# Nanobody variants against ElaA

The target was the bacterial protein ElaA.

Target sequence: MQWQSRRFSELSASTLYQLLRLRVDVFVVEQQCAYPELDGKDCHPDARHLLAYNDAGDLLAYARLLPPGLSYAEPSIGRVLVNPAFRQHGTGKALMKQAISLCQQYWPHQAIKIGAQEYLSSFYHALGFVAVSDMYLEDDIPHVDMLLSQQ

Starting nanobody, numbered sequentially like the target rather than by an antibody scheme: QVQLVESGGGLVQAGGSLRLSCAVSGRSVSSLLSGWFRQAPGKEREFVATITGRLGNTLYADSVKGRFTISRDTAKNMVFLQMNSLKIEDTALYYCAVAFSSGVLPYDDEEAYAYWGQGTQVTVSS

All structures were computed, and each mutation's effect was inferred from the predicted interface rather than measured.

## G53Q + G103P

The variant G53Q + G103P ranked higher than the starting nanobody and became the incumbent. In CDR2, G53 had lacked a steady partner, whereas Q53 lay against target E30 and hydrogen-bonded to its backbone. In CDR3, P103 kept the glycine's backbone hydrogen bond with target V82, added one to R87, and met the nonpolar F27 and L120. Replacing flexible glycines may have steadied both loops, though neither mutation could be credited alone.

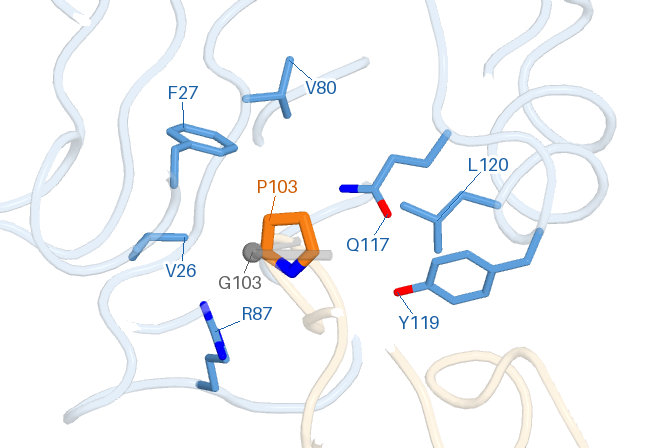
G103P near target F27, R87 and L120, with the old side chain gray, the new one orange and target residues blue. Only one of the repeated predictions is pictured each time, with dashes for its possible hydrogen bonds; the description keeps to bonds found in a majority of the models.

## S101Y + V104T + Y107L

S101Y + V104T + Y107L, all in CDR3, was predicted to be helpful and was carried forward. Y101 exchanged the serine's hydrogen bonds to target Q31 and Y119 for packing against V26 and E30. T104 stayed beside target V80 but left F123, while L107 gave up the tyrosine's hydrogen bonds to E30 and R87 and rested on P84.

The whole pose shifted, bringing binder T52 to target E30 and framework F47 to target R87. The gain may have reflected this new seating as much as any single side chain.

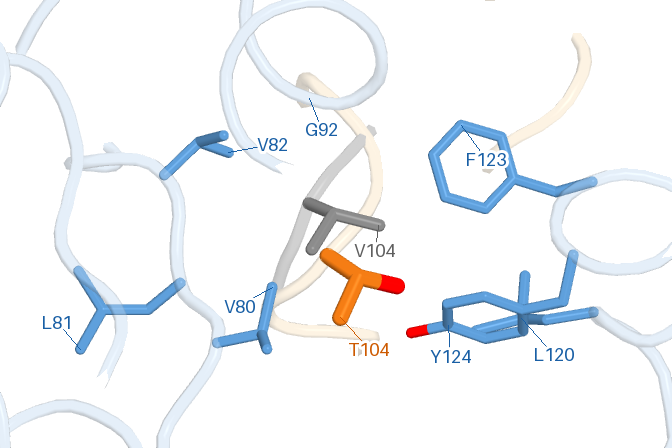
V104T among target V80, L120 and F123.

## R54A

R54A ranked higher and took over as incumbent. Alanine lost the arginine's contact with target Q32 but retained the packing on V29 and E30 and the backbone hydrogen bond to E30. Binder P106 also reached target V82. The useful interactions here apparently needed little more than backbone and a methyl group, despite the acidic neighbor.

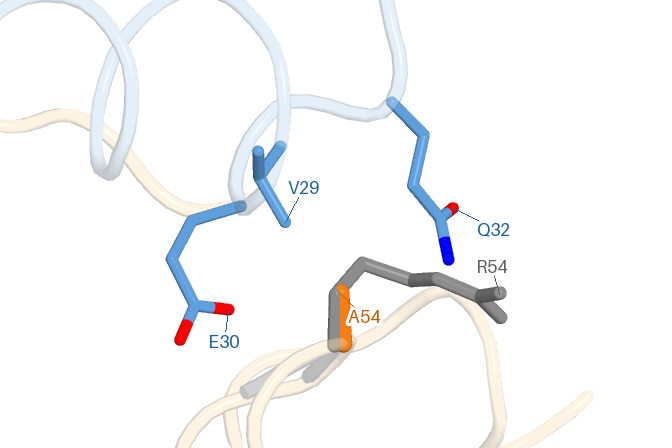
R54A beside target V29, E30 and Q32.

## L107G

The next variant, L107G, was predicted to help and was kept. The leucine had touched target P84, whereas glycine made no steady contact, and binder L59 now met target A85. Removing bulk may have let neighboring residues settle, a benefit invisible at the mutated position itself.

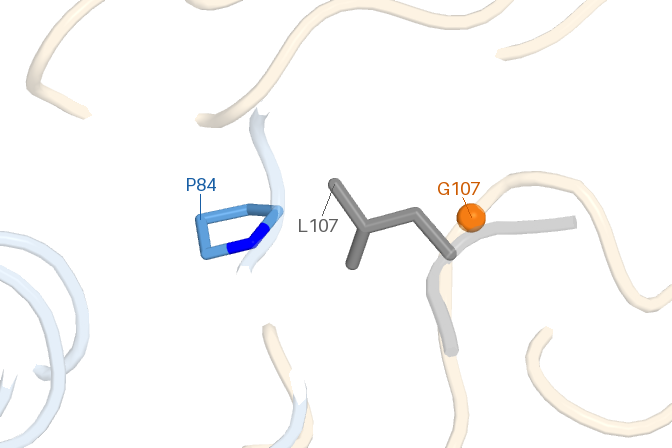
L107G near target P84.

## S31T

S31T, in CDR1, was predicted to be harmless, ranking about level with the incumbent, which stayed. The serine had hydrogen-bonded to target Q32, while threonine only grazed it. That bond therefore seemed to contribute little.

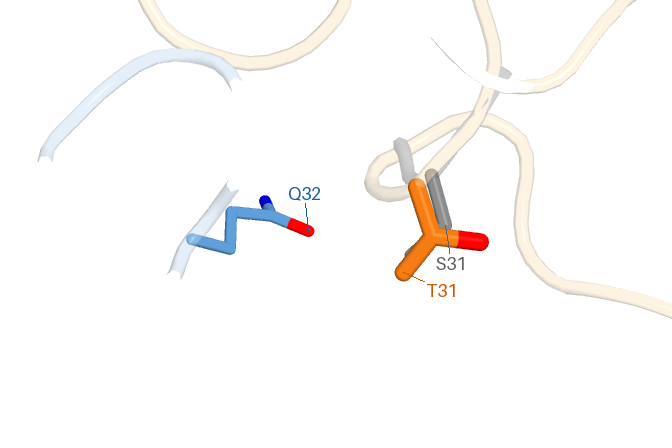
S31T beside target Q32.

## Q53G + T104V

Restoring two original residues with Q53G + T104V ranked far lower, and the variant was dropped. G53 lost the glutamine's packing and hydrogen bonds at target E30. V104 added nonpolar contacts with target L120 and F123 to the existing one with V80, yet these did not rescue the pair. A loosened CDR2 was a plausible cause, although a cost from valine could not be excluded.

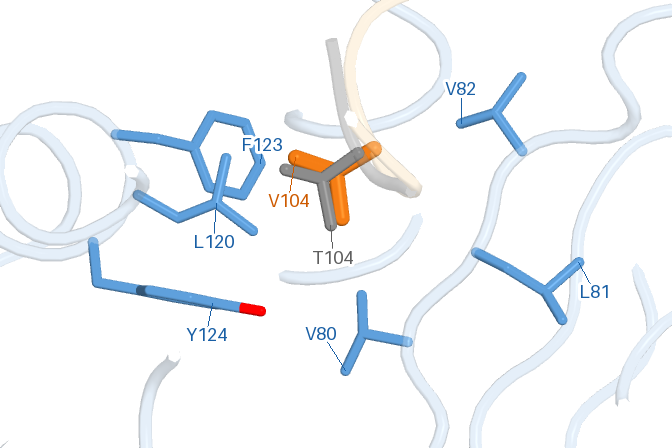
T104V facing target V80, L120 and F123.

## A54R + T104H

A54R + T104H was predicted to be harmful and was discarded. R54 regained target Q32, while binder S31 lost its bond to that residue. H104 extended beyond target V80 to L120, F123 and Y124, hydrogen-bonding to the last. Because arginine had already ranked below alanine at 54, it could explain the decline, leaving the histidine's own effect uncertain.

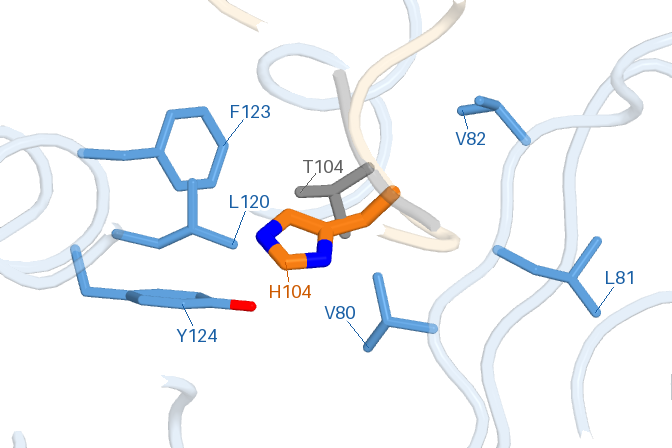
T104H among target V80, L120, F123 and Y124.

## L55G + Y101L

With L55G + Y101L, the design ranked far below the incumbent and was rejected. L55 had covered target D25, V29 and E30, and Y101 had covered V26 and E30. The variant could not be placed with confidence, so its contacts were unknown. Shrinking both side chains probably removed too much support around this target helix.

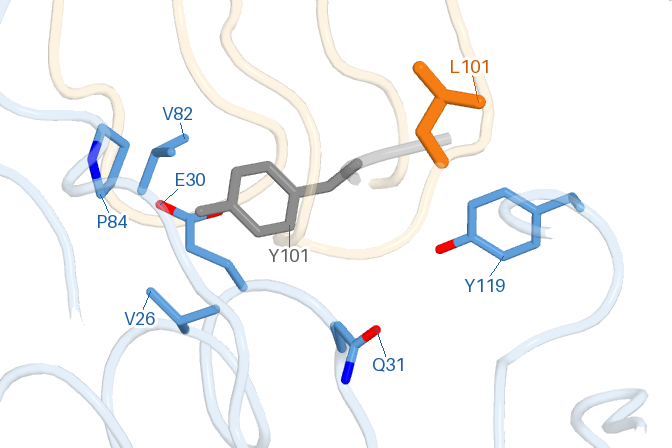
Y101L, laid onto the incumbent's pose, near target V26, E30 and Q31.

## L55F + N57T

L55F + N57T ranked higher, giving a new incumbent. F55 preserved the leucine's contacts with target D25, V29 and E30, including the backbone hydrogen bond. Its broad ring may have better covered the valine and the carbon stems of the acidic side chains. N57 had only brushed target E30 and P84, whereas T57 sat against A85. Elsewhere, binder T104 traded packing on target V80 for a hydrogen bond to its backbone.

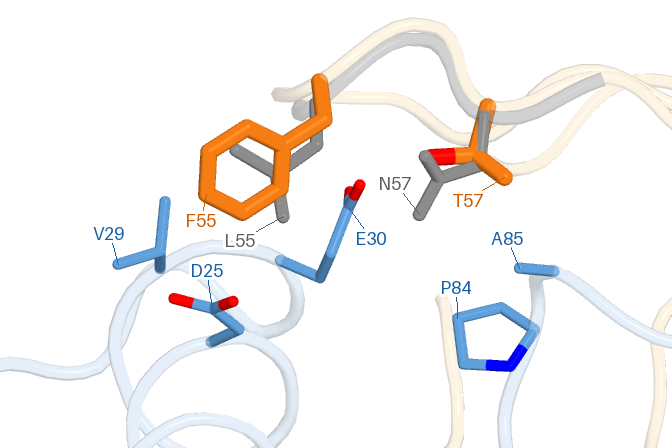
L55F + N57T alongside target D25, V29, E30, P84 and A85.

## Y101F + P103Y

Y101F + P103Y was predicted to be very harmful and was not retained. Without the hydroxyl, F101 left target V26 and E30, kept Q31, and reached I141, with backbone bonds to Q117 and Y119. Y103 kept the backbone bond with target V82 but lost F27 and spread toward E30 and P84. Binder T52 lost its packing on target E30, suggesting that the larger ring at 103, the displaced ring at 101, or both had disturbed the fit.

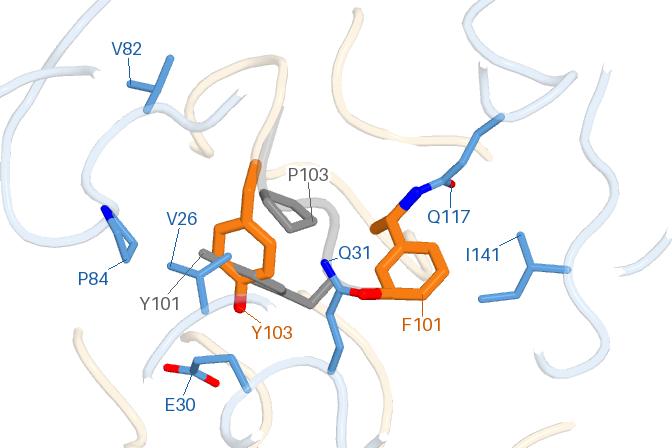
Y101F + P103Y near target V26, E30, Q31, P84 and I141.

## T57R

On its own, T57R ranked far lower, leaving the incumbent in place. Arginine abandoned the threonine's contact with target A85 and formed a salt bridge with D25, while binder S102 lost its hydrogen bond to target Y119. Charge pairing can be attractive, but immobilizing and partly dehydrating a long side chain has a cost. A compact residue seemed to suit this spot better.

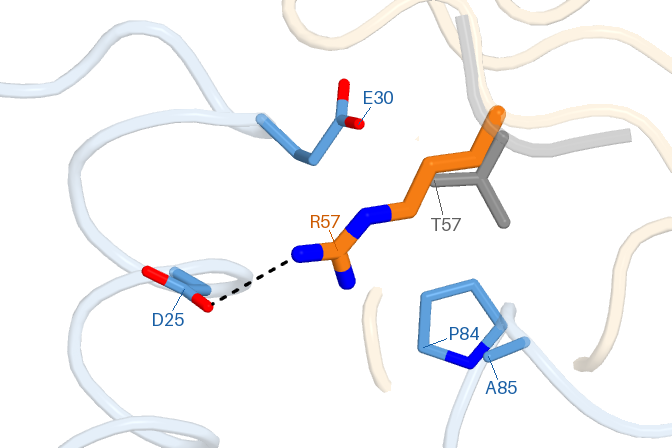
T57R near target D25, E30, P84 and A85.

## G56H + Y101H

G56H + Y101H also ranked far lower and was set aside. G56 had skimmed target E30, and H56 found no steady partner. H101 retained the tyrosine's packing on target V26, E30 and Q31 and added hydrogen bonds involving V26, Q117 and Y119, although binder S102 again lost its bond to Y119. These contacts did not clearly explain so large a drop, and the glycine may have been needed for the turn in CDR2.

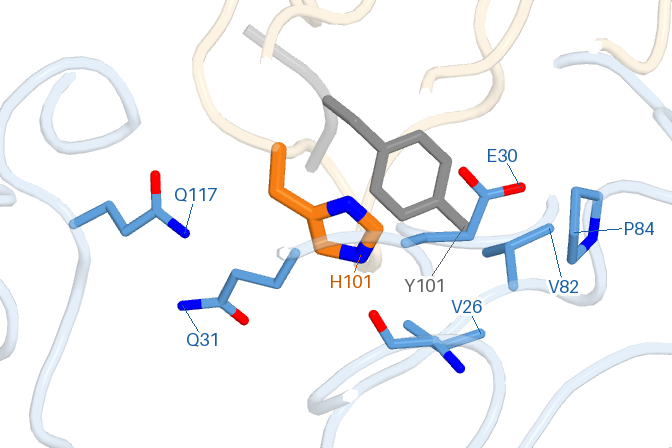
Y101H beside target V26, E30, Q31 and Q117.

## S31L + F55L

The pair S31L + F55L was predicted to be harmful, so the incumbent stood. L31 lost the serine's bond to target Q32 and made no steady contact. L55 touched the same target residues as phenylalanine, D25, V29 and E30, but nearby Q53 lost its hydrogen bonds with E30. This fitted a preference for the ring at 55 without isolating it.

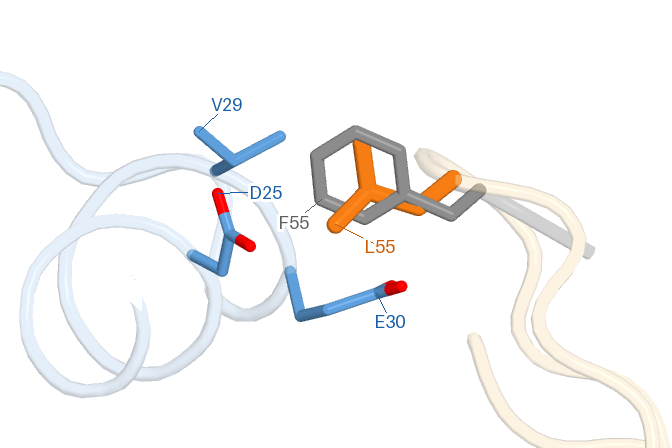
F55L against target D25, V29 and E30.

## Q53A + F100P

Q53A + F100P ranked higher and replaced the incumbent. A53 shed the glutamine's side-chain contacts with target E30 and Q32 but kept the backbone hydrogen bond to E30, which glycine had lacked. That bond may thus have mattered more than the long side chain. F100 had scarcely reached target Y119, and P100 had no steady partner. New contacts did not explain the gain, though proline may have stiffened CDR3 in a suitable shape.

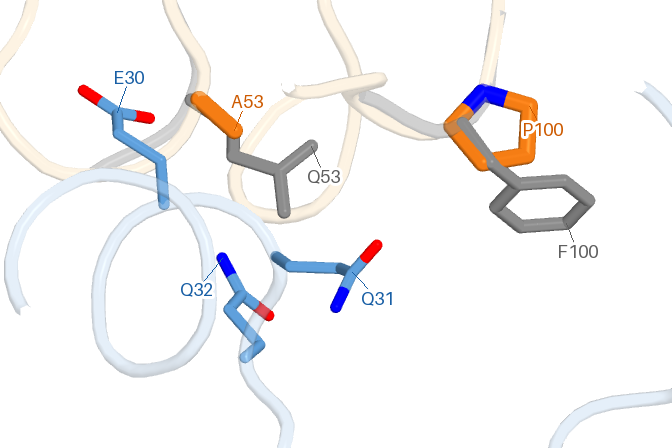
Q53A + F100P near target E30, Q31 and Q32.

## P103S

P103S was predicted to be harmful and was not adopted. Serine kept target F27 and the backbone bond with V82, touched L81, and hydrogen-bonded to the backbone of V80, but lost V26 and Q31. Binder T104 lost its own bond to target V80, and S102 let go of target Y119. Proline's compact, rigid ring probably both filled this site and positioned its neighbors.

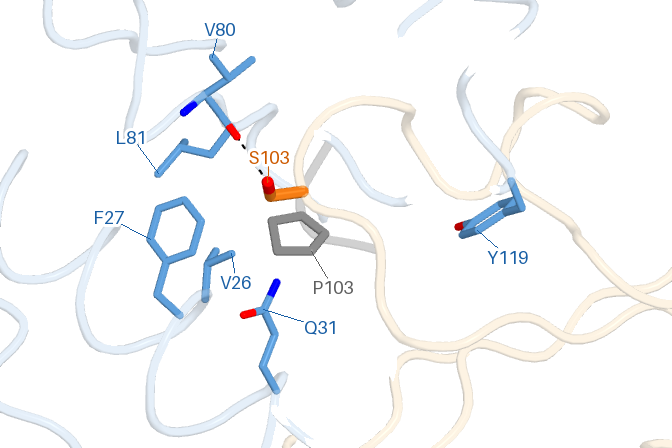
P103S among target V26, F27, Q31, V80 and L81.

## The final design

The best design overall was the incumbent established by Q53A + F100P. It ranked far above the start, with a confidently predicted interface, and carried G53A + R54A + L55F + N57T + F100P + S101Y + G103P + V104T + Y107G.

Final sequence: QVQLVESGGGLVQAGGSLRLSCAVSGRSVSSLLSGWFRQAPGKEREFVATITAAFGTTLYADSVKGRFTISRDTAKNMVFLQMNSLKIEDTALYYCAVAPYSPTLPGDDEEAYAYWGQGTQVTVSS

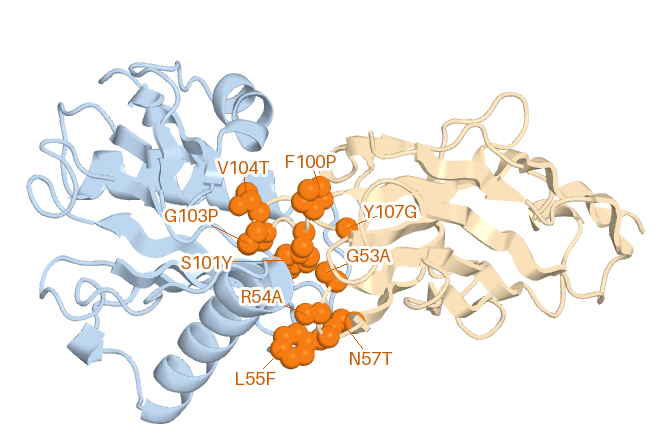
The final complex, with the target pale blue, the binder pale orange and side chains that differ from the start as orange spheres.

## What the predictions favored

Target E30 was a focal point, held by the hydroxyl of binder T52 and the backbone of residues 53 to 55. The predictions favored small alanines at 53 and 54, an aromatic ring at 55 over target D25 and V29, and compact threonine at 57 against target A85.

In CDR3, they favored tyrosine at 101 against target V26 and E30, and proline at 103, packed by F27 and backbone-bonded to V82. Binder T104 bonded to the backbone of target V80 and, with L105, covered the nonpolar L120 and F123. Binder S102 held target Y119, and D108 paired with target R87. Positions 100 and 107 needed no steady contact, carrying proline and glycine.

The predictions argued most directly against arginine at 54 or 57, leucine at 107 and serine at 103. Glycine at 53 or 55, histidine at 56 and replacements for Y101 also looked worth avoiding, although each was tested alongside another mutation. Extra hydrogen bonds or a salt bridge were no guarantee of stronger predicted binding when the surrounding fit suffered.